# Designing a minibinder against TsaE

A leucine in a glycine-rich loop marks this site on TsaE, the ATPase subunit of the tRNA threonylcarbamoyltransferase complex of Kingella negevensis. All structures and binding outcomes here were predicted by computer, not measured.

Target sequence: MPYTQFLADETATIQFGRQCAALFRAPAIVYLNGDLGAGKTTFTRGLLRGMGHTGTVKSPTYAIVESYTLPEITINHFDLYRFSTAEEWEDAGLDDLTPNSLCLIEWAQQGSDYVPAPDYIIEFTHQDNGRQCIIHAQTPNAQKELAQWQTTYSTAAN

Starting 90-residue binder: DEEETRKKLEEFRKVLEENRKEAEEKDKNGDLEKLENVLKEGKPSNAEWLKKLADALAKFVVRTNLSKELKFVLSDYYNYFDLEAYELSQ

Computed backbone of the complex, before any changes:
Amino acid sequence: MPYTQFLADETATIQFGRQCAALFRAPAIVYLNGDLGAGKTTFTRGLLRGMGHTGTVKSPTYAIVESYTLPEITINHFDLYRFSTAEEWEDAGLDDLTPNSLCLIEWAQQGSDYVPAPDYIIEFTHQDNGRQCIIHAQTPNAQKELAQWQTTYSTAAN
Amino acid sequence: DEEETRKKLEEFRKVLEENRKEAEEKDKNGDLEKLENVLKEGKPSNAEWLKKLADALAKFVVRTNLSKELKFVLSDYYNYFDLEAYELSQ
């Protein structure tokens, strides 16, 4: 059962990302889907802040990946927007970064079947006066994690 | 910083001018004009303006069937303005 959140502005997106820090565990694969400007990187800024990161967070469009090694978790933030072929995932050795980490993958479709299957897919879409964010749990374990997280951080909590 | 942002804005203006023929020809929603109107306001130390600029740029890039190379270049400017807006808002 997916979780749906309306995000009125950038502050709301950052705050929601922060709340999701309690949802995700390593290892996990999370796809961040949405067009340019839909909120993917803003959400990631909030998420990383919720996990204890205090520095700059930017989309790794050129570098393909930015890694954040925190005391309790390693996060690898990927952006595949510039891929010409899906094989670039394998050619760049990106599978070496997926063990024991939380992988946040923007534009995962550019990597096709080379990219690991997701535990979560998060869809960001433009909606009147804001953004809509939908979290889809793709595995039985992720479904259990999402359901438990929902009881703690339900949309009614504000 | 403000001086770096002013330099990036000038580079961005040149990119738009160099690619005006493609941008105007393919723009079906008036997004280019809206983007250029925001750009004329020119407030490089203002987070709210940079956010407005980034949003207008993103809309233009998303809704216009631009060449792949132009999309990449414009997406880089989007990322710069978005990051700078965020950092100034803190």

Binder helix 3 met that leucine, L36, while helix 4 ran from the target's Y81 and R82 to its R45 and R49. Each step was compared with the working design, the best up to that point.

## Step 1: F72V, D76I, L83F and E87D

Helix 4 took four changes: F to V at position 72, D to I at 76, L to F at 83 and E to D at 87. Predicted binding worsened sharply. Positions 72 and 76 both lost the target's R82, and position 87 lost its hydrogen bond to target T56. No single change could be blamed.

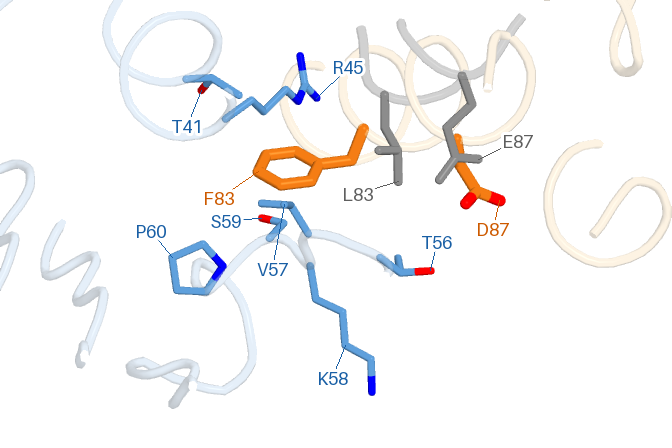
L83F and E87D near target T56, V57 and K58, with old side chains gray, new ones orange and target residues blue. Each close-up shows one of several predicted models, with close polar atoms joined by dashes; some don't hold up in repeat predictions, and the text doesn't count them.

## Step 2: Y86W

When it came to Y to W at position 86, modelled binding got worse. The tyrosine had rested on target I14 and R45 and hydrogen-bonded to R49. Tryptophan touched both arginines but lacked that bond and the I14 contact, plausibly a poorer fit in this setting.

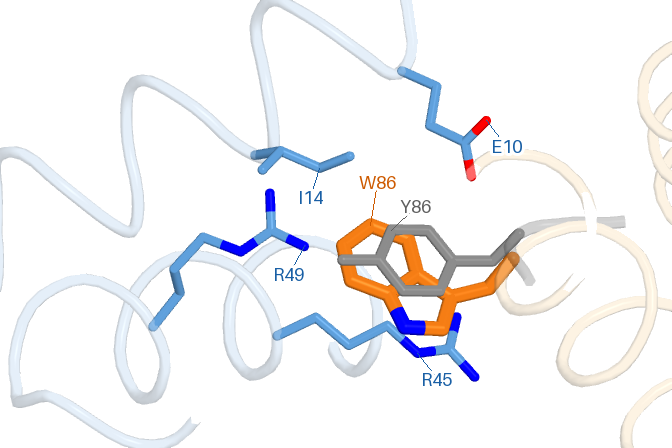
Y86W with target I14, R45 and R49.

## Step 3: F72L

With F to L at position 72, the target was predicted to be engaged less well. Leucine still lay against target Y81 and R82, adding a backbone hydrogen bond to R82. Binder S75, however, lost its bond to Y81, which may have been the cost.

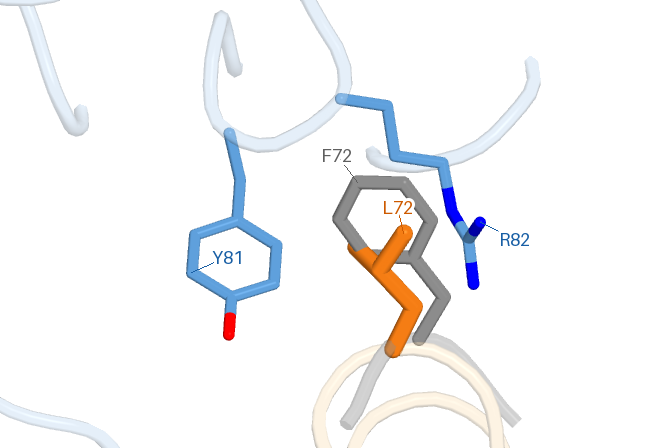
F72L with target Y81 and R82.

## Step 4: N79H

Computed binding with N to H at position 79 worsened greatly. A hydrogen bond to target T61 gave way to ring contacts with L36, T61 and Y81. The pose shifted, and binder V62 and F72 lost target L36 and R82 respectively, suggesting that these surroundings accommodated the ring poorly.

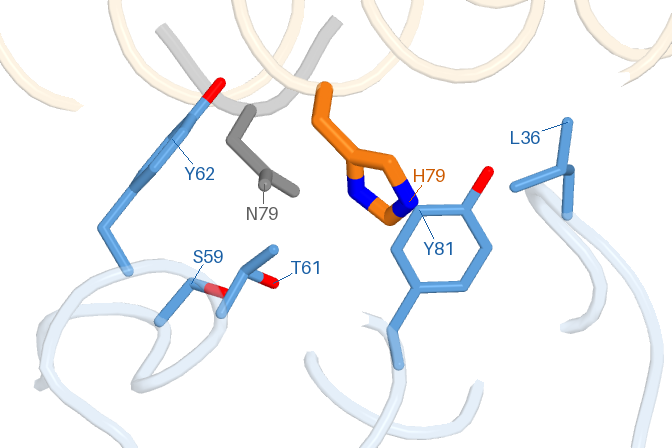
N79H with target L36, T61 and Y81.

## Step 5: G42V, N79H, L83D and Y86W

Next came G to V at position 42, N to H at 79, L to D at 83 and Y to W at 86. Predicted binding got better, and this became the working design.

Where L83 had leaned on target T56 and K58, D83 formed a salt bridge with R45 and hydrogen bonds to S59, including its backbone. Binder H79 bonded to target S59 and T61, W86 covered I14 and R45, and the loop residue V42 made no lasting contact. H79 and W86 had each been unfavorable alone, so context evidently mattered, though no one change could be credited.

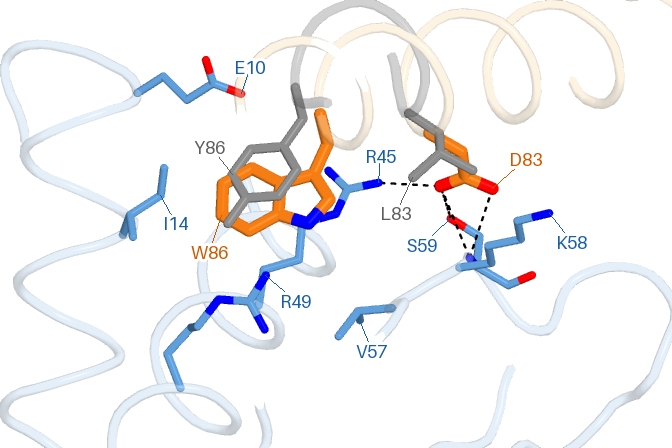
L83D and Y86W with target I14, R45, K58 and S59.

## Step 6: W86E

With W to E at position 86, modelled engagement fell far below the working design's. Glutamate gained salt bridges to target R45 and R49 but left I14, while binder H79 and D83 each lost a bond to target S59. Charge pairing apparently could not replace a broad ring.

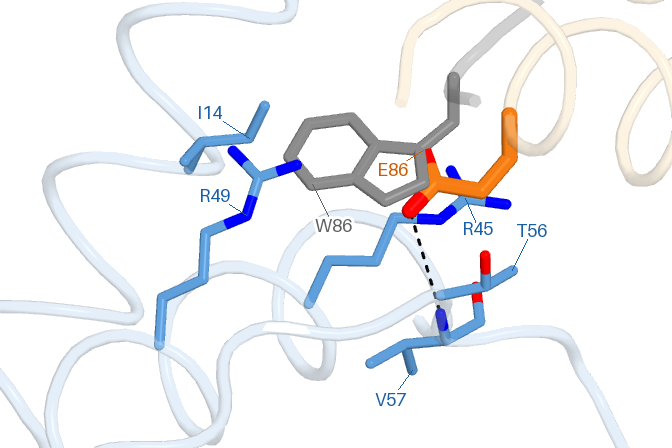
W86E with target I14, R45 and R49.

## Step 7: W86N

Predicted binding with W to N at position 86 worsened markedly. Asparagine touched only target R45, and hydrogen bonds from binder D83 to S59 and Q90 to R49 disappeared. Like the other substitutions here that fared worse, it missed I14, hinting that this nonpolar contact mattered.

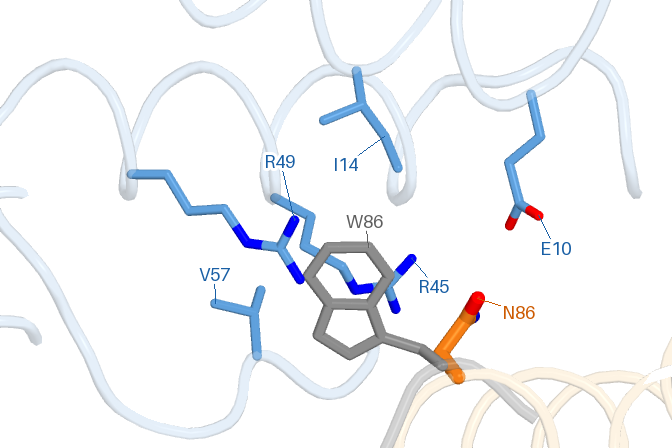
W86N with target I14, R45 and R49.

## Step 8: Y78T

When it came to Y to T at position 78, expected binding got much worse. Tyrosine had lain across target L36 and G37. The variant could not be placed reliably, so its contacts were unknown, but threonine was probably too short to span that loop.

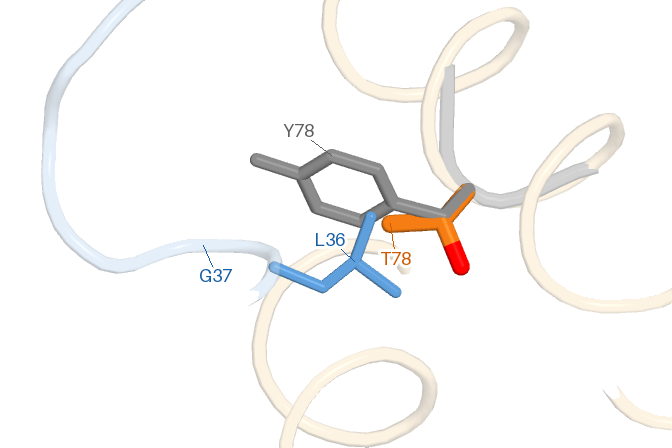
Y78T laid onto the earlier design's pose, beside target L36 and G37.

## Step 9: Y78M

With Y to M at position 78, the target was predicted to be engaged far less well. Methionine reached target L36 but not G37, and binder H79 lost L36. Glycine leaves the backbone exposed, which may suit a flat ring better than a flexible chain.

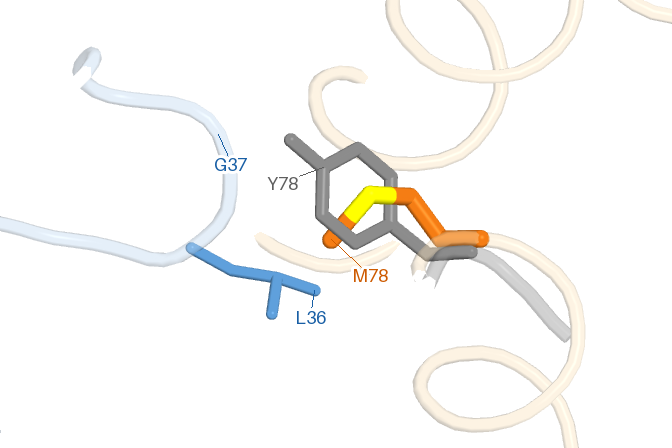
Y78M with target L36 and G37.

## Step 10: K51M, A58M, F72I and D83W

This step combined K to M at position 51 and A to M at 58, in helix 3, with F to I at 72 and D to W at 83. Computed binding worsened steeply, and no dependable pose emerged. The original residues had met target E10, L36, Y81/R82 and R45/K58/S59, respectively. Crowding or lost charges were possible causes, but could not be separated.

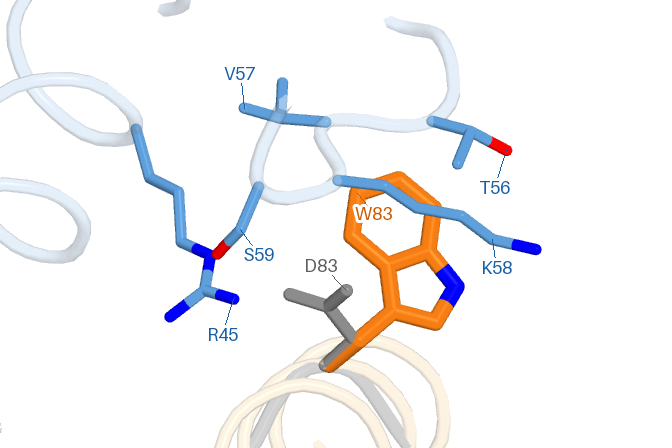
D83W laid onto the earlier design's pose, near target R45, K58 and S59.

## Step 11: S75H

When it came to S to H at position 75, predicted binding got better, and the change was kept. Serine had touched target L36 and Y81. Histidine retained both, reached W107 and hydrogen-bonded to the target's D79. A polar ring seemed to suit this mixed pocket, even though binder H79 lost its L36 contact and its bond to T61.

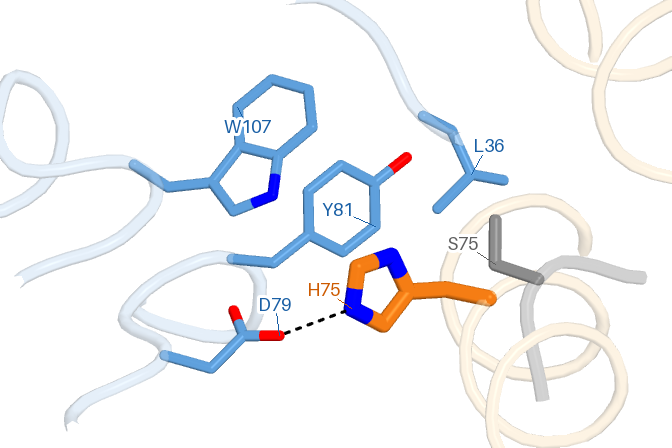
S75H with target L36, D79, Y81 and W107.

## Step 12: F72I

With F to I at position 72, modelled engagement surpassed the working design's, so isoleucine was carried forward. It stayed against target Y81 and R82, losing a backbone hydrogen bond to R82, while binder K71 gained contact with Y81. These contacts did not clearly explain why isoleucine helped when leucine, in an earlier background, had not.

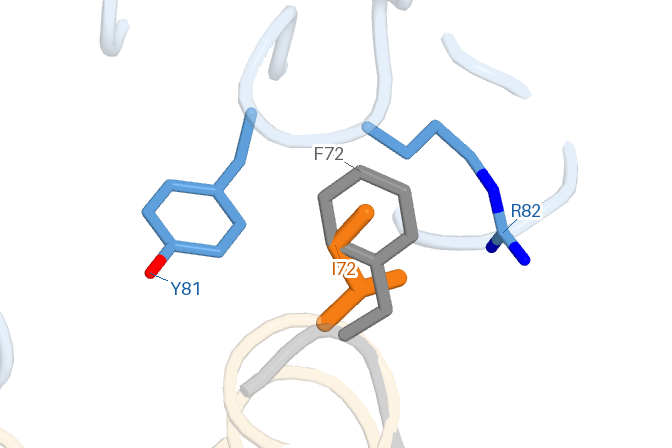
F72I with target Y81 and R82.

## Step 13: D76N

Predicted binding with D to N at position 76 held about level, and the working design kept aspartate. The salt bridge to target R82 was exchanged for contacts with T61 and Y62, suggesting that this charge was replaceable.

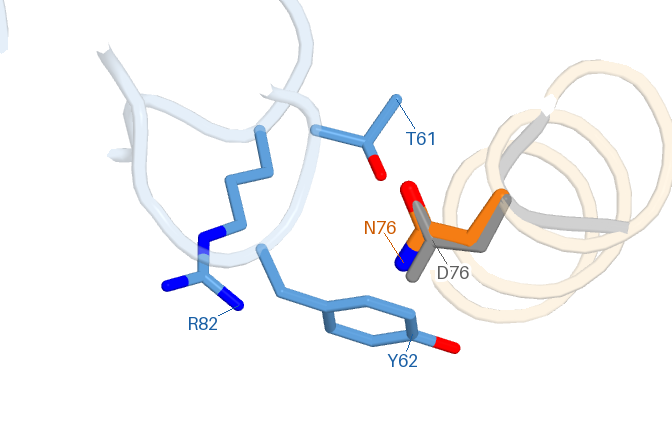
D76N with target T61, Y62 and R82.

## Step 14: D83E

When it came to D to E at position 83, computed binding got worse. Glutamate kept target K58 and the bond to the S59 backbone, but lost the other S59 bond and the R45 salt bridge. Binder H79 also lost its bond to S59. The charge was unchanged, so length probably mattered.

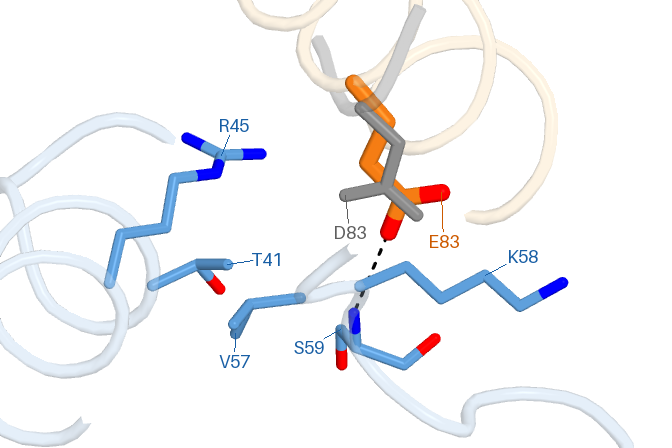
D83E with target R45, K58 and S59.

## Step 15: H75D

With H to D at position 75, the target was predicted to be engaged less well. Of histidine's four target partners, only Y81 remained, and binder K71 and I72 lost their contacts too. Aspartate presumably underfilled the pocket and brought a like charge toward the target's D79.

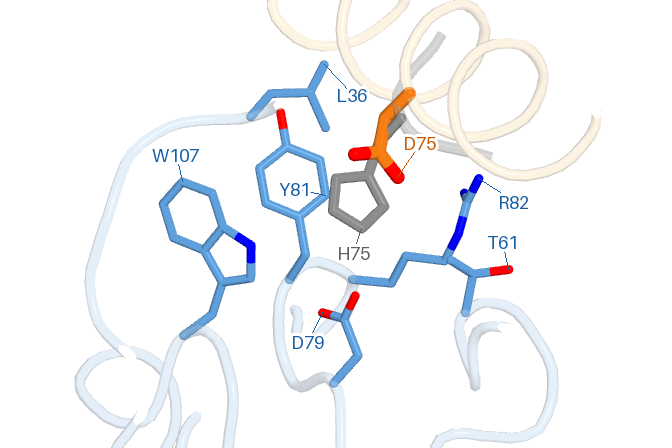
H75D with target L36, D79, Y81 and W107.

## Step 16: K71R, D76H, Y78F and D83I

The changes were K to R at position 71, D to H at 76, Y to F at 78 and D to I at 83. Modelled binding worsened greatly. Binder R71 added a hydrogen bond to target Y81, and F78 still covered L36 and G37. However, the salt bridges from positions 76 and 83 vanished, as did the hydrogen bonds to target S59. Those losses were plausible causes, though none was isolated.

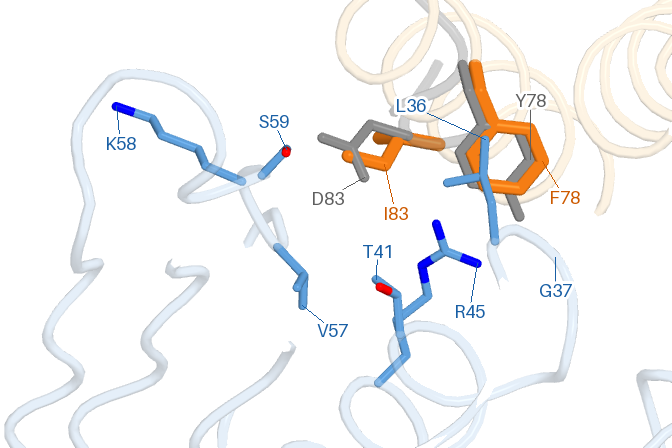
D83I and Y78F with target L36, G37, R45 and S59.

## Step 17: K71I

When it came to K to I at position 71, predicted binding got worse. Both side chains touched target Y81, so the contacts left the difference unexplained.

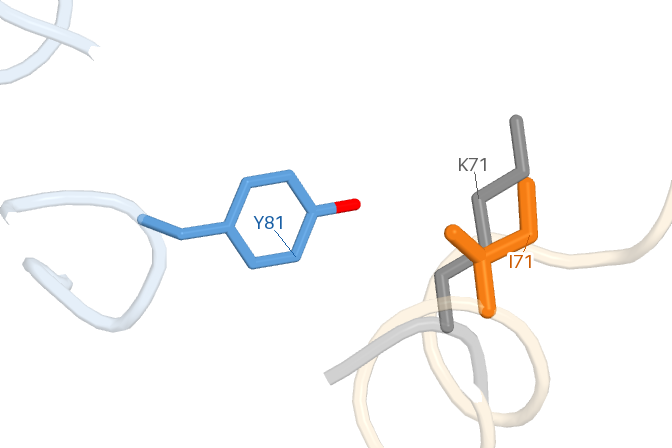
K71I with target Y81.

## What the target wants from a binder

The best design came from step 12 and carried V42, I72, H75, H79, D83 and W86. Its modelled interface was confident, and its predicted binding far exceeded the starting design's.

Final sequence: DEEETRKKLEEFRKVLEENRKEAEEKDKNGDLEKLENVLKEVKPSNAEWLKKLADALAKFVVRTNLSKELKIVLHDYYHYFDDEAWELSQ

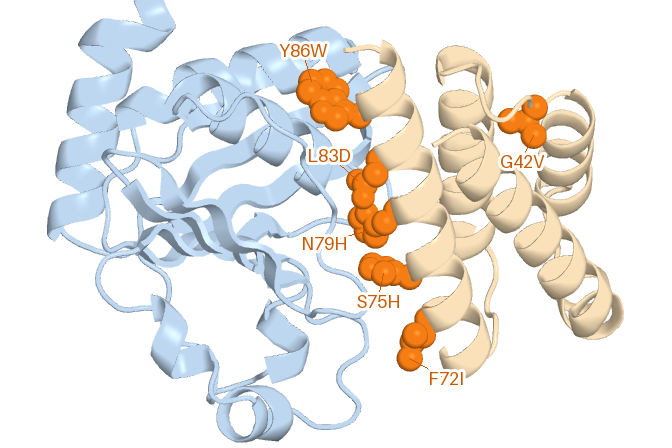
The final complex, with the target pale blue, the binder pale orange and side chains that differ from the start as orange spheres.

The predictions favored an interface carried mainly by helix 4, with binder A58, V61 and V62 in helix 3 resting on target L36. They favored tyrosine at binder position 78 over target L36 and G37, and histidine at 75 among L36, D79, Y81 and W107. Beside target Y81, they preferred isoleucine at 72 and lysine at 71, while 76 accepted aspartate or asparagine.

Further along, they favored a short acid at binder position 83 linking target R45 and S59, histidine at 79 bonding to S59, and a large aromatic at 86 covering I14 and R45. These three were best treated as a set, since H79 and W86 had helped only as part of a combination, if at all.

The predictions argued against threonine or methionine at 78, glutamate or asparagine at 86, aspartate at 75, a longer acid at 83 and isoleucine at 71. Even beside the target's arginines, added salt bridges did not make up for a lost aromatic ring.